# Substitutions in a minibinder against a head-tail connector protein

The target was the head-tail connector protein from uncultured Selenomonas sp.

Target sequence: MDKELSTVKSYLRIDADIDSEDDILGELIAAAHLYIETSTGKKYVPDNPIMQMLVKMLVAHWYTNRNAMNGKSNAAEYPHTITAILGHIQISSDYERR

Starting binder sequence: SKEKYKKVEKRLIKIMKKYPDDDEGMAIALYYALSALRAAVQGEELEEYAEEFKEEKEELSEEILEEVEEIMEELAEDKENVKYLVEEVFGEEQ

Co-folded model of the target and the binder:
Amino acid sequence: MDKELSTVKSYLRIDADIDSEDDILGELIAAAHLYIETSTGKKYVPDNPIMQMLVKMLVAHWYTNRNAMNGKSNAAEYPHTITAILGHIQISSDYERR
Amino acid sequence: SKEKYKKVEKRLIKIMKKYPDDDEGMAIALYYALSALRAAVQGEELEEYAEEFKEEKEELSEEILEEVEEIMEELAEDKENVKYLVEEVFGEEQ
């Protein structure tokens, strides 16, 4: 199992042996990498824990909204953290421009 | 100011590696530490963040909270808006 997929499943509290969402989650992970690069102008860094957390939060946000279980677009669990991290990456000179 | 972003990011990454099993606490810690950093560099007001952080800091482990406090105290050494935040969130009532 891909390490990134496994990490995202754990974040969403999906058991490792349940694979029914793997295709959707894989697509959302790829979309998160692209979203980070396009919104910040910086290259995605796979081994950076801040980037890894951002991917998990983006995927969780889109996964929840894609299912539309209660119609909410934002979960209260992580208020504005996505925006704060994106802004940090955009400004920080430690990240390589794409 | 670019040096402050690098220093804070390195500390946050170190904390994230030290506490890998507390994603919820780390997301809260990242939000407030990075918001304080941005405010320190750009001169933004932090009163609303202080109110939110007072409530949300109860969700953090004592270990992670201490790390966030240290980051903010370093930012507060030469930034009055961050000094205000540190006093409101971590200090006694004035």

All structures here were computer models, and every effect on binding was predicted from them rather than measured.

## Trial 1: K17Y+L34Y

Binder K17, on helix 1, lay against target P49, while binder L34, on helix 2, met target I85 and H88. With tyrosine at both positions, predicted binding was reduced, so the starting design stayed.

Y17 still touched P49. Y34 kept the leucine's partners, added target I50 and A84, and hydrogen-bonded to H88. These richer contacts did not explain the loss.

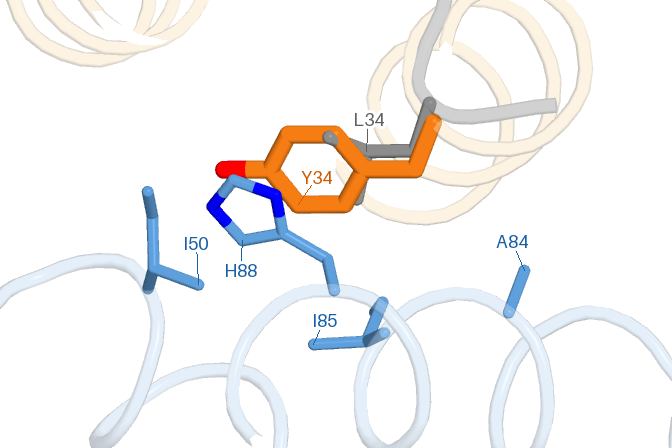
L34Y beside target I50, A84, I85 and H88, with the old side chain gray, the new one orange and target residues blue. Dashes in these pictures mark polar contacts in a single prediction; a bond that most other predictions lack is treated as absent in the text.

## Trial 2: E56D+E88K

Neither binder glutamate, E56 on helix 3 or E88 on helix 5, had a consistent target contact. The variant was predicted to bind better and became the best design so far.

The new residues made no lasting contact either. Elsewhere, binder A27 gained a backbone hydrogen bond to target T81, and binder E9 no longer sat near the like-charged target D94. The benefit was presumably indirect and could not be assigned to either substitution.

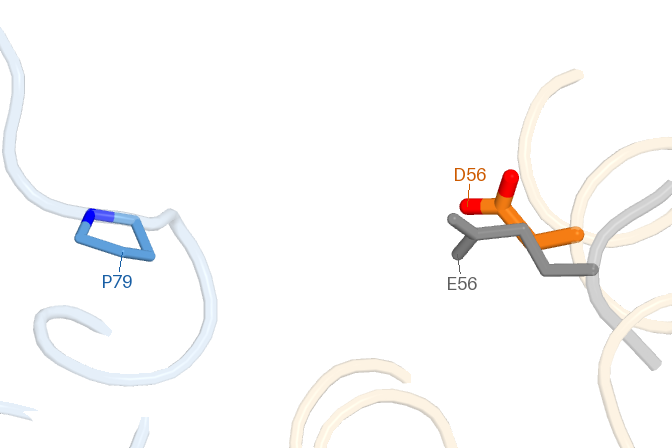
E56D, shown with target P79.

## Trial 3: Y31F+L34Y+R38M

On binder helix 2, Y31 rested on target H80 and T81, L34 touched target A84, I85 and H88, and R38 had no regular partner. Predicted binding fell sharply, and the substitutions were dropped.

The binder could not be placed reliably, leaving no contacts to interpret. L34Y had now appeared in two setbacks, but never alone.

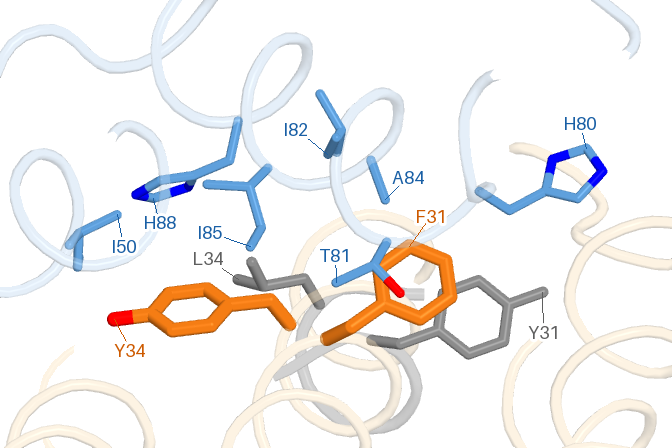
Y31F+L34Y with target I50, H80, T81, I82, A84, I85 and H88.

## Trial 4: K17H+R38P

Binder K17 only grazed target P49, and binder R38 made no persistent contact. This pair was predicted to bind far worse and was discarded.

No dependable bound arrangement emerged. Proline lacks the backbone NH that a helix uses for hydrogen bonding, so it may have disrupted helix 2, although K17H could also have contributed.

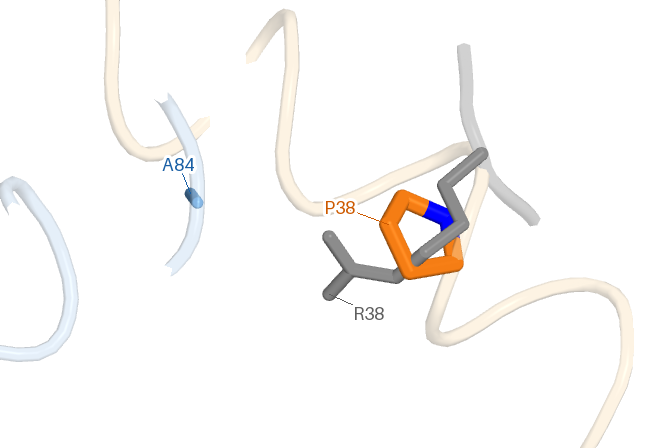
R38P, shown with target A84.

## Trial 5: E9D

Binder E9, on helix 1, touched target I50 and hydrogen-bonded to target H88 and Y95. Shortening it left predicted binding essentially unchanged, and the best design so far kept glutamate.

D9 preserved those interactions but sat near the negative target D94. Binder D23, M26 and L30 gained packing against target M53, while binder A27 lost its bond to target T81. The gains and losses may have cancelled.

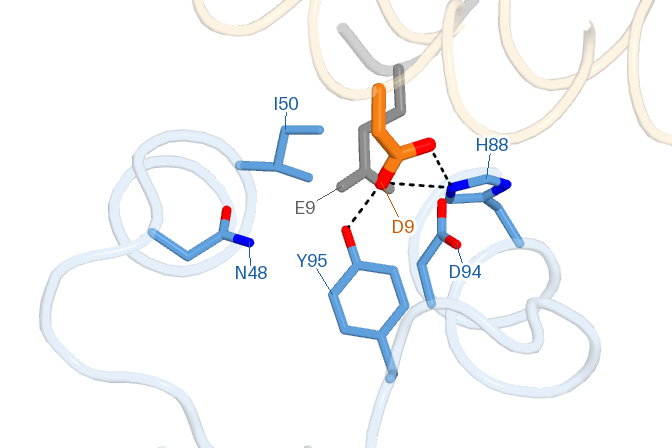
E9D among target N48, I50, H88, D94 and Y95.

## Trial 6: I13Y+A27Y

Binder I13 sat against target P49 and I50, and binder A27 made its backbone hydrogen bond to target T81. The modelled interface deteriorated severely, so neither tyrosine was kept.

The binder's placement became uncertain. Large rings may have crowded places where the two proteins approached closely, but either substitution could have been responsible.

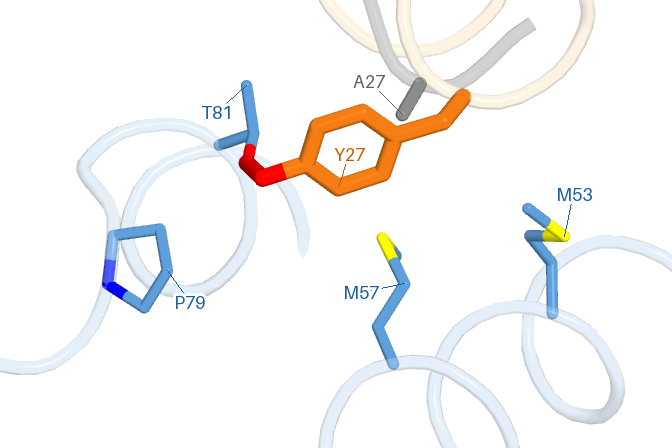
A27Y with target M53, M57, P79 and T81.

## Trial 7: L30Q

Binder L30, on helix 2, made only light contact with target M53, T81 and I85. Glutamine greatly reduced predicted binding, and leucine stayed.

There was no trustworthy complex to inspect. A plausible cost was burying a polar amide against a largely hydrophobic patch without suitable hydrogen-bond partners.

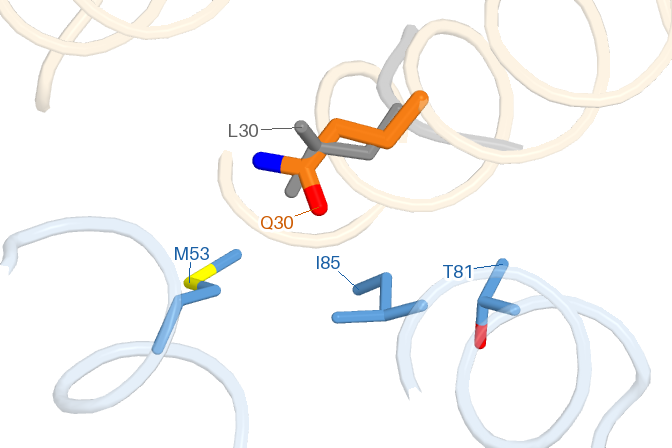
L30Q beside target M53, T81 and I85.

## Trial 8: L30H

The same binder leucine, brushing target M53, T81 and I85, was replaced by histidine. The variant was predicted to bind much worse than the best design so far and was set aside.

Its contacts could not be assigned with confidence. Like glutamine, histidine differs from leucine in both polarity and shape, and either property could have mattered.

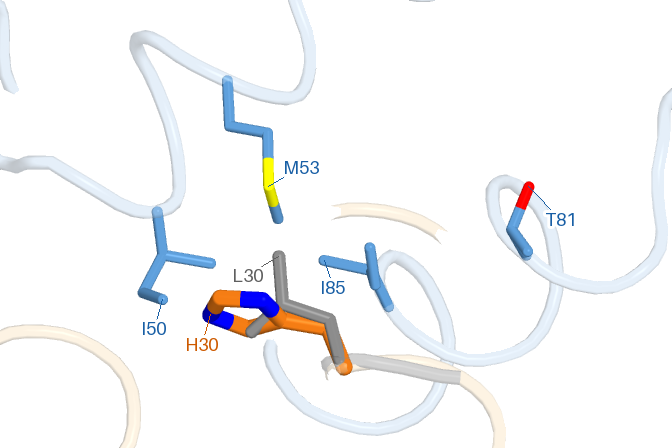
L30H with target I50, M53, T81 and I85.

## Trial 9: A27L

Binder A27 engaged target T81 through a backbone hydrogen bond. Predicted binding was reduced with leucine there, so alanine remained.

L27 pressed against target M57 and T81, but the hydrogen bond disappeared, as did the contact between binder K6 and target D94. The larger side chain probably hindered the close approach of helix 2.

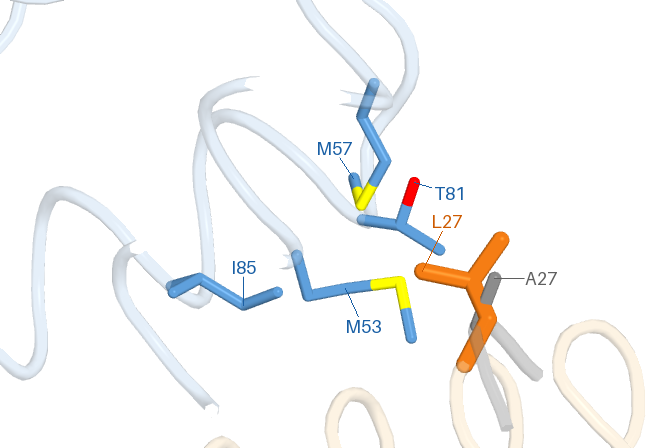
A27L among target M53, M57, T81 and I85.

## Trial 10: E9D+Y31Q+E92K

Binder E9 contacted target I50, H88 and Y95, binder Y31 leaned on target H80 and T81, and binder E92 sat in a loop without a stable target partner. The modelled interface improved, making this the best design so far.

D9 retained the hydrogen bonds to H88 and Y95, despite lying near target D94. Q31 kept the tyrosine's partners and added a hydrogen bond to T81, while K92 remained unengaged. Binder L30 also settled against target M53 and I85. Glutamine may have suited the polar H80 and T81 side chains, but this trial did not separate the substitutions.

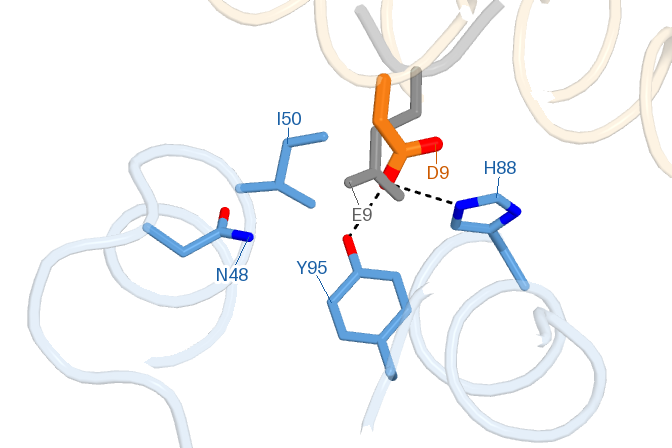
E9D with target N48, I50, H88 and Y95.

## Trial 11: L37F

Binder L37, on helix 2, only just reached target H88. Phenylalanine improved predicted binding and was carried forward.

F37 lay against both H88 and target I91, although binder D23 lost its contact with target M53. The broader ring likely covered surface that leucine could not reach.

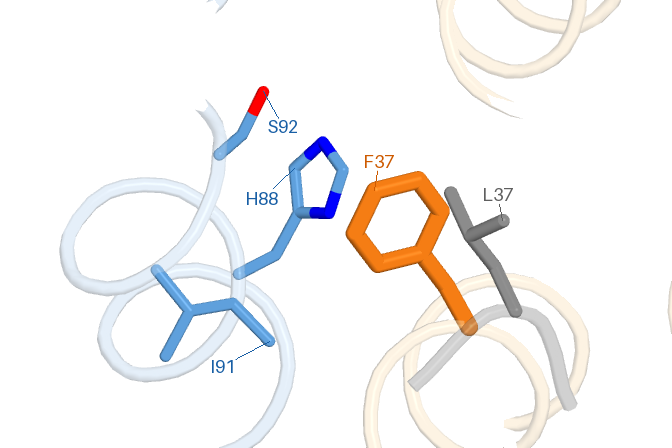
L37F beside target H88, I91 and S92.

## Trial 12: I13V+K17V+L30T

Binder I13 touched target P49 and I50, binder K17 skimmed P49, and binder L30 now nestled among target I50, M53 and I85. Predicted binding dropped steeply, and none of the substitutions was retained.

The models gave no reliable placement. All the replacements were smaller, beta-branched residues that tend to suit helices poorly. L30T was a reasonable suspect given the earlier results at that position, but it was not tested alone.

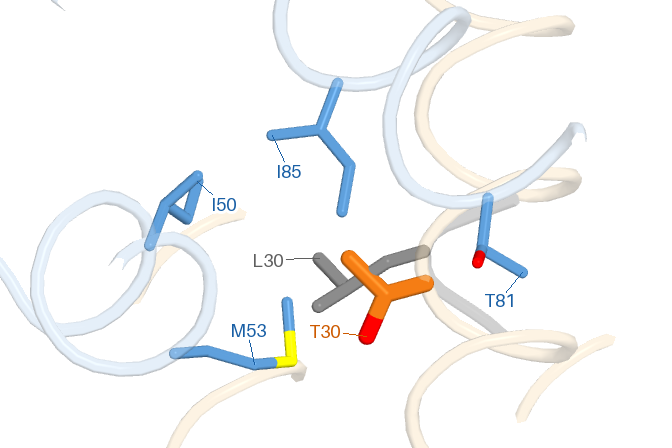
L30T with target I50, M53, T81 and I85.

## Trial 13: A27L+L30I

Binder A27 now touched target M57 and T81 while keeping its backbone hydrogen bond, and binder L30 met target I50, M53 and I85. The pair was predicted to bind far worse and was dropped.

The bound geometry was unresolved. A27L alone had caused a smaller loss in an earlier design, hinting that even isoleucine could not stand in for L30, though the changed background left that uncertain.

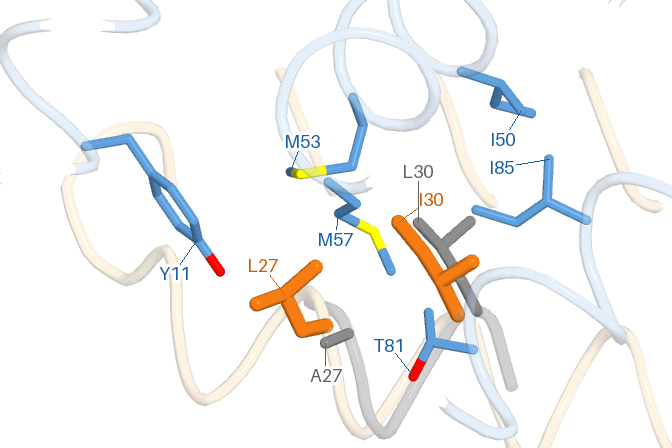
A27L+L30I with target Y11, I50, M53, M57, T81 and I85.

## Trial 14: L34F

Binder L34 rested against target I85 and H88. Predicted binding was about the same with phenylalanine, so leucine stayed.

F34 kept both partners and reached target I50. Meanwhile, binder L30 lost I50 and binder A27 lost its bond to target T81. The ring apparently redistributed contacts without a net benefit.

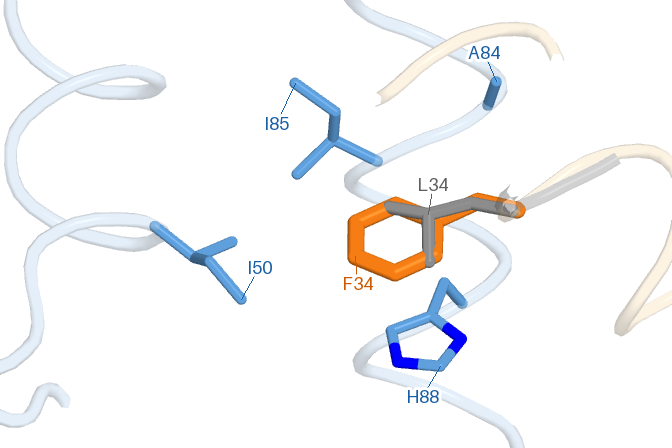
L34F beside target I50, A84, I85 and H88.

## Trial 15: D9E

Binder D9 lay against target I50, H88 and Y95, hydrogen-bonding to the latter two. Restoring the original glutamate greatly reduced predicted binding, and aspartate was retained.

E9 kept those hydrogen bonds and added one to target N48, but lost the packing against H88. Both acids sat near target D94. Because the two had been interchangeable in trial 5, the preference for the shorter one probably depended on the substitutions adopted since. The contacts alone did not explain so large a loss.

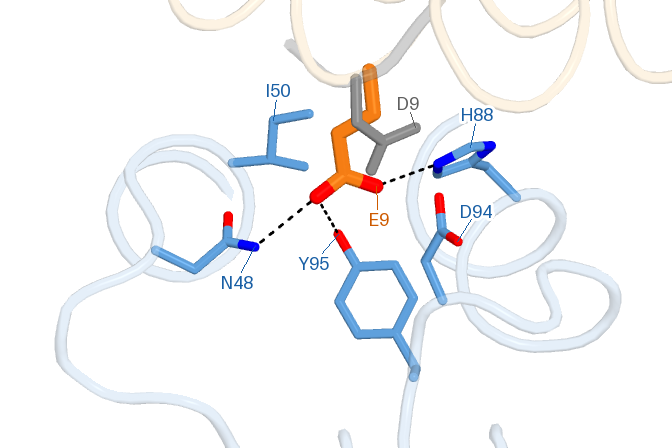
D9E among target N48, I50, H88, D94 and Y95.

## Trial 16: S35M

Binder S35, on helix 2, had only a glancing contact with target A84. With methionine, the modelled interface deteriorated badly, and serine stayed.

M35 hardly engaged A84 either. Binder F37 and V41 lost target I91, and binder L30 lost target I50, although binder M26 gained target M53. The extra bulk may have shifted helix 2 away from its hydrophobic partners.

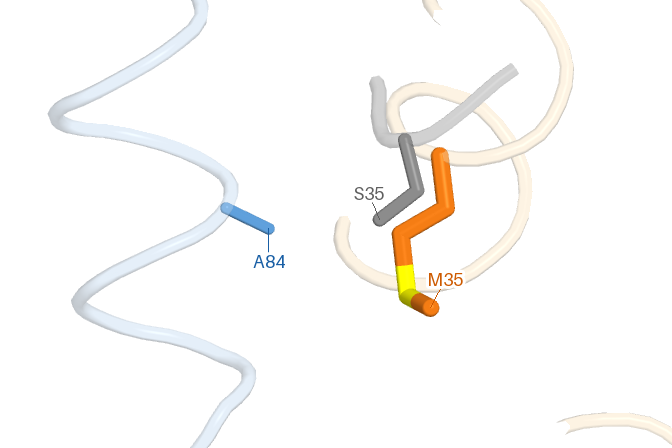
S35M, shown with target A84.

## The final design and what the predictions favored

The best design overall came from trial 11. It carried E9D+Y31Q+L37F+E56D+E88K+E92K and was predicted to bind far better than the start, with a confidently modelled interface.

Final binder sequence: SKEKYKKVDKRLIKIMKKYPDDDEGMAIALQYALSAFRAAVQGEELEEYAEEFKEDKEELSEEILEEVEEIMEELAEDKENVKYLVEKVFGKEQ

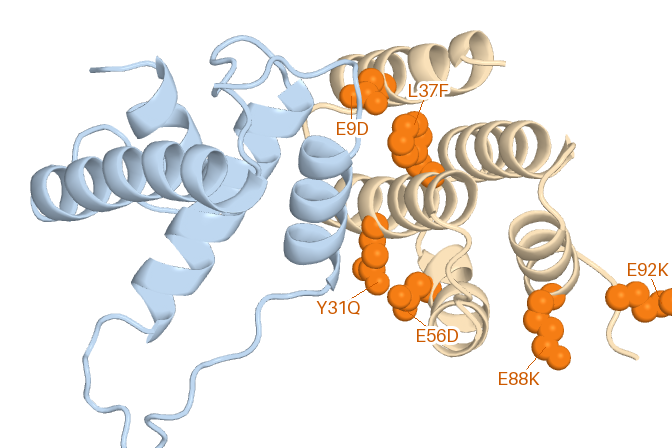
The final complex, with the target pale blue, the binder pale orange and side chains that differ from the start as orange spheres.

The predictions favored a hydrophobic centre of closely fitted side chains. Binder L30 met target I50, M53 and I85, flanked by binder I13 and M16 over target P49 and I50. A small alanine at binder position 27 suited the approach to target M57 and T81. Leucine sufficed at binder position 34, whereas position 37 benefited from an aromatic ring against target H88 and I91.

Polar contacts surrounded that centre. Binder D23 formed a salt bridge with target K56, and binder Q31, R38 and E52 hydrogen-bonded to target T81, the G87 backbone and H80, respectively. In this final setting, binder position 9 favored the short aspartate for bonding to target H88 and Y95.

The predictions argued against polar replacements for binder L30 and added bulk at positions 27 and 35. Proline in helix 2 and tyrosine at position 34 also looked risky, though both appeared only in combinations. Extra contacts from a larger side chain were not enough to improve predicted binding, particularly when the backbone hydrogen bond between binder A27 and target T81 was lost.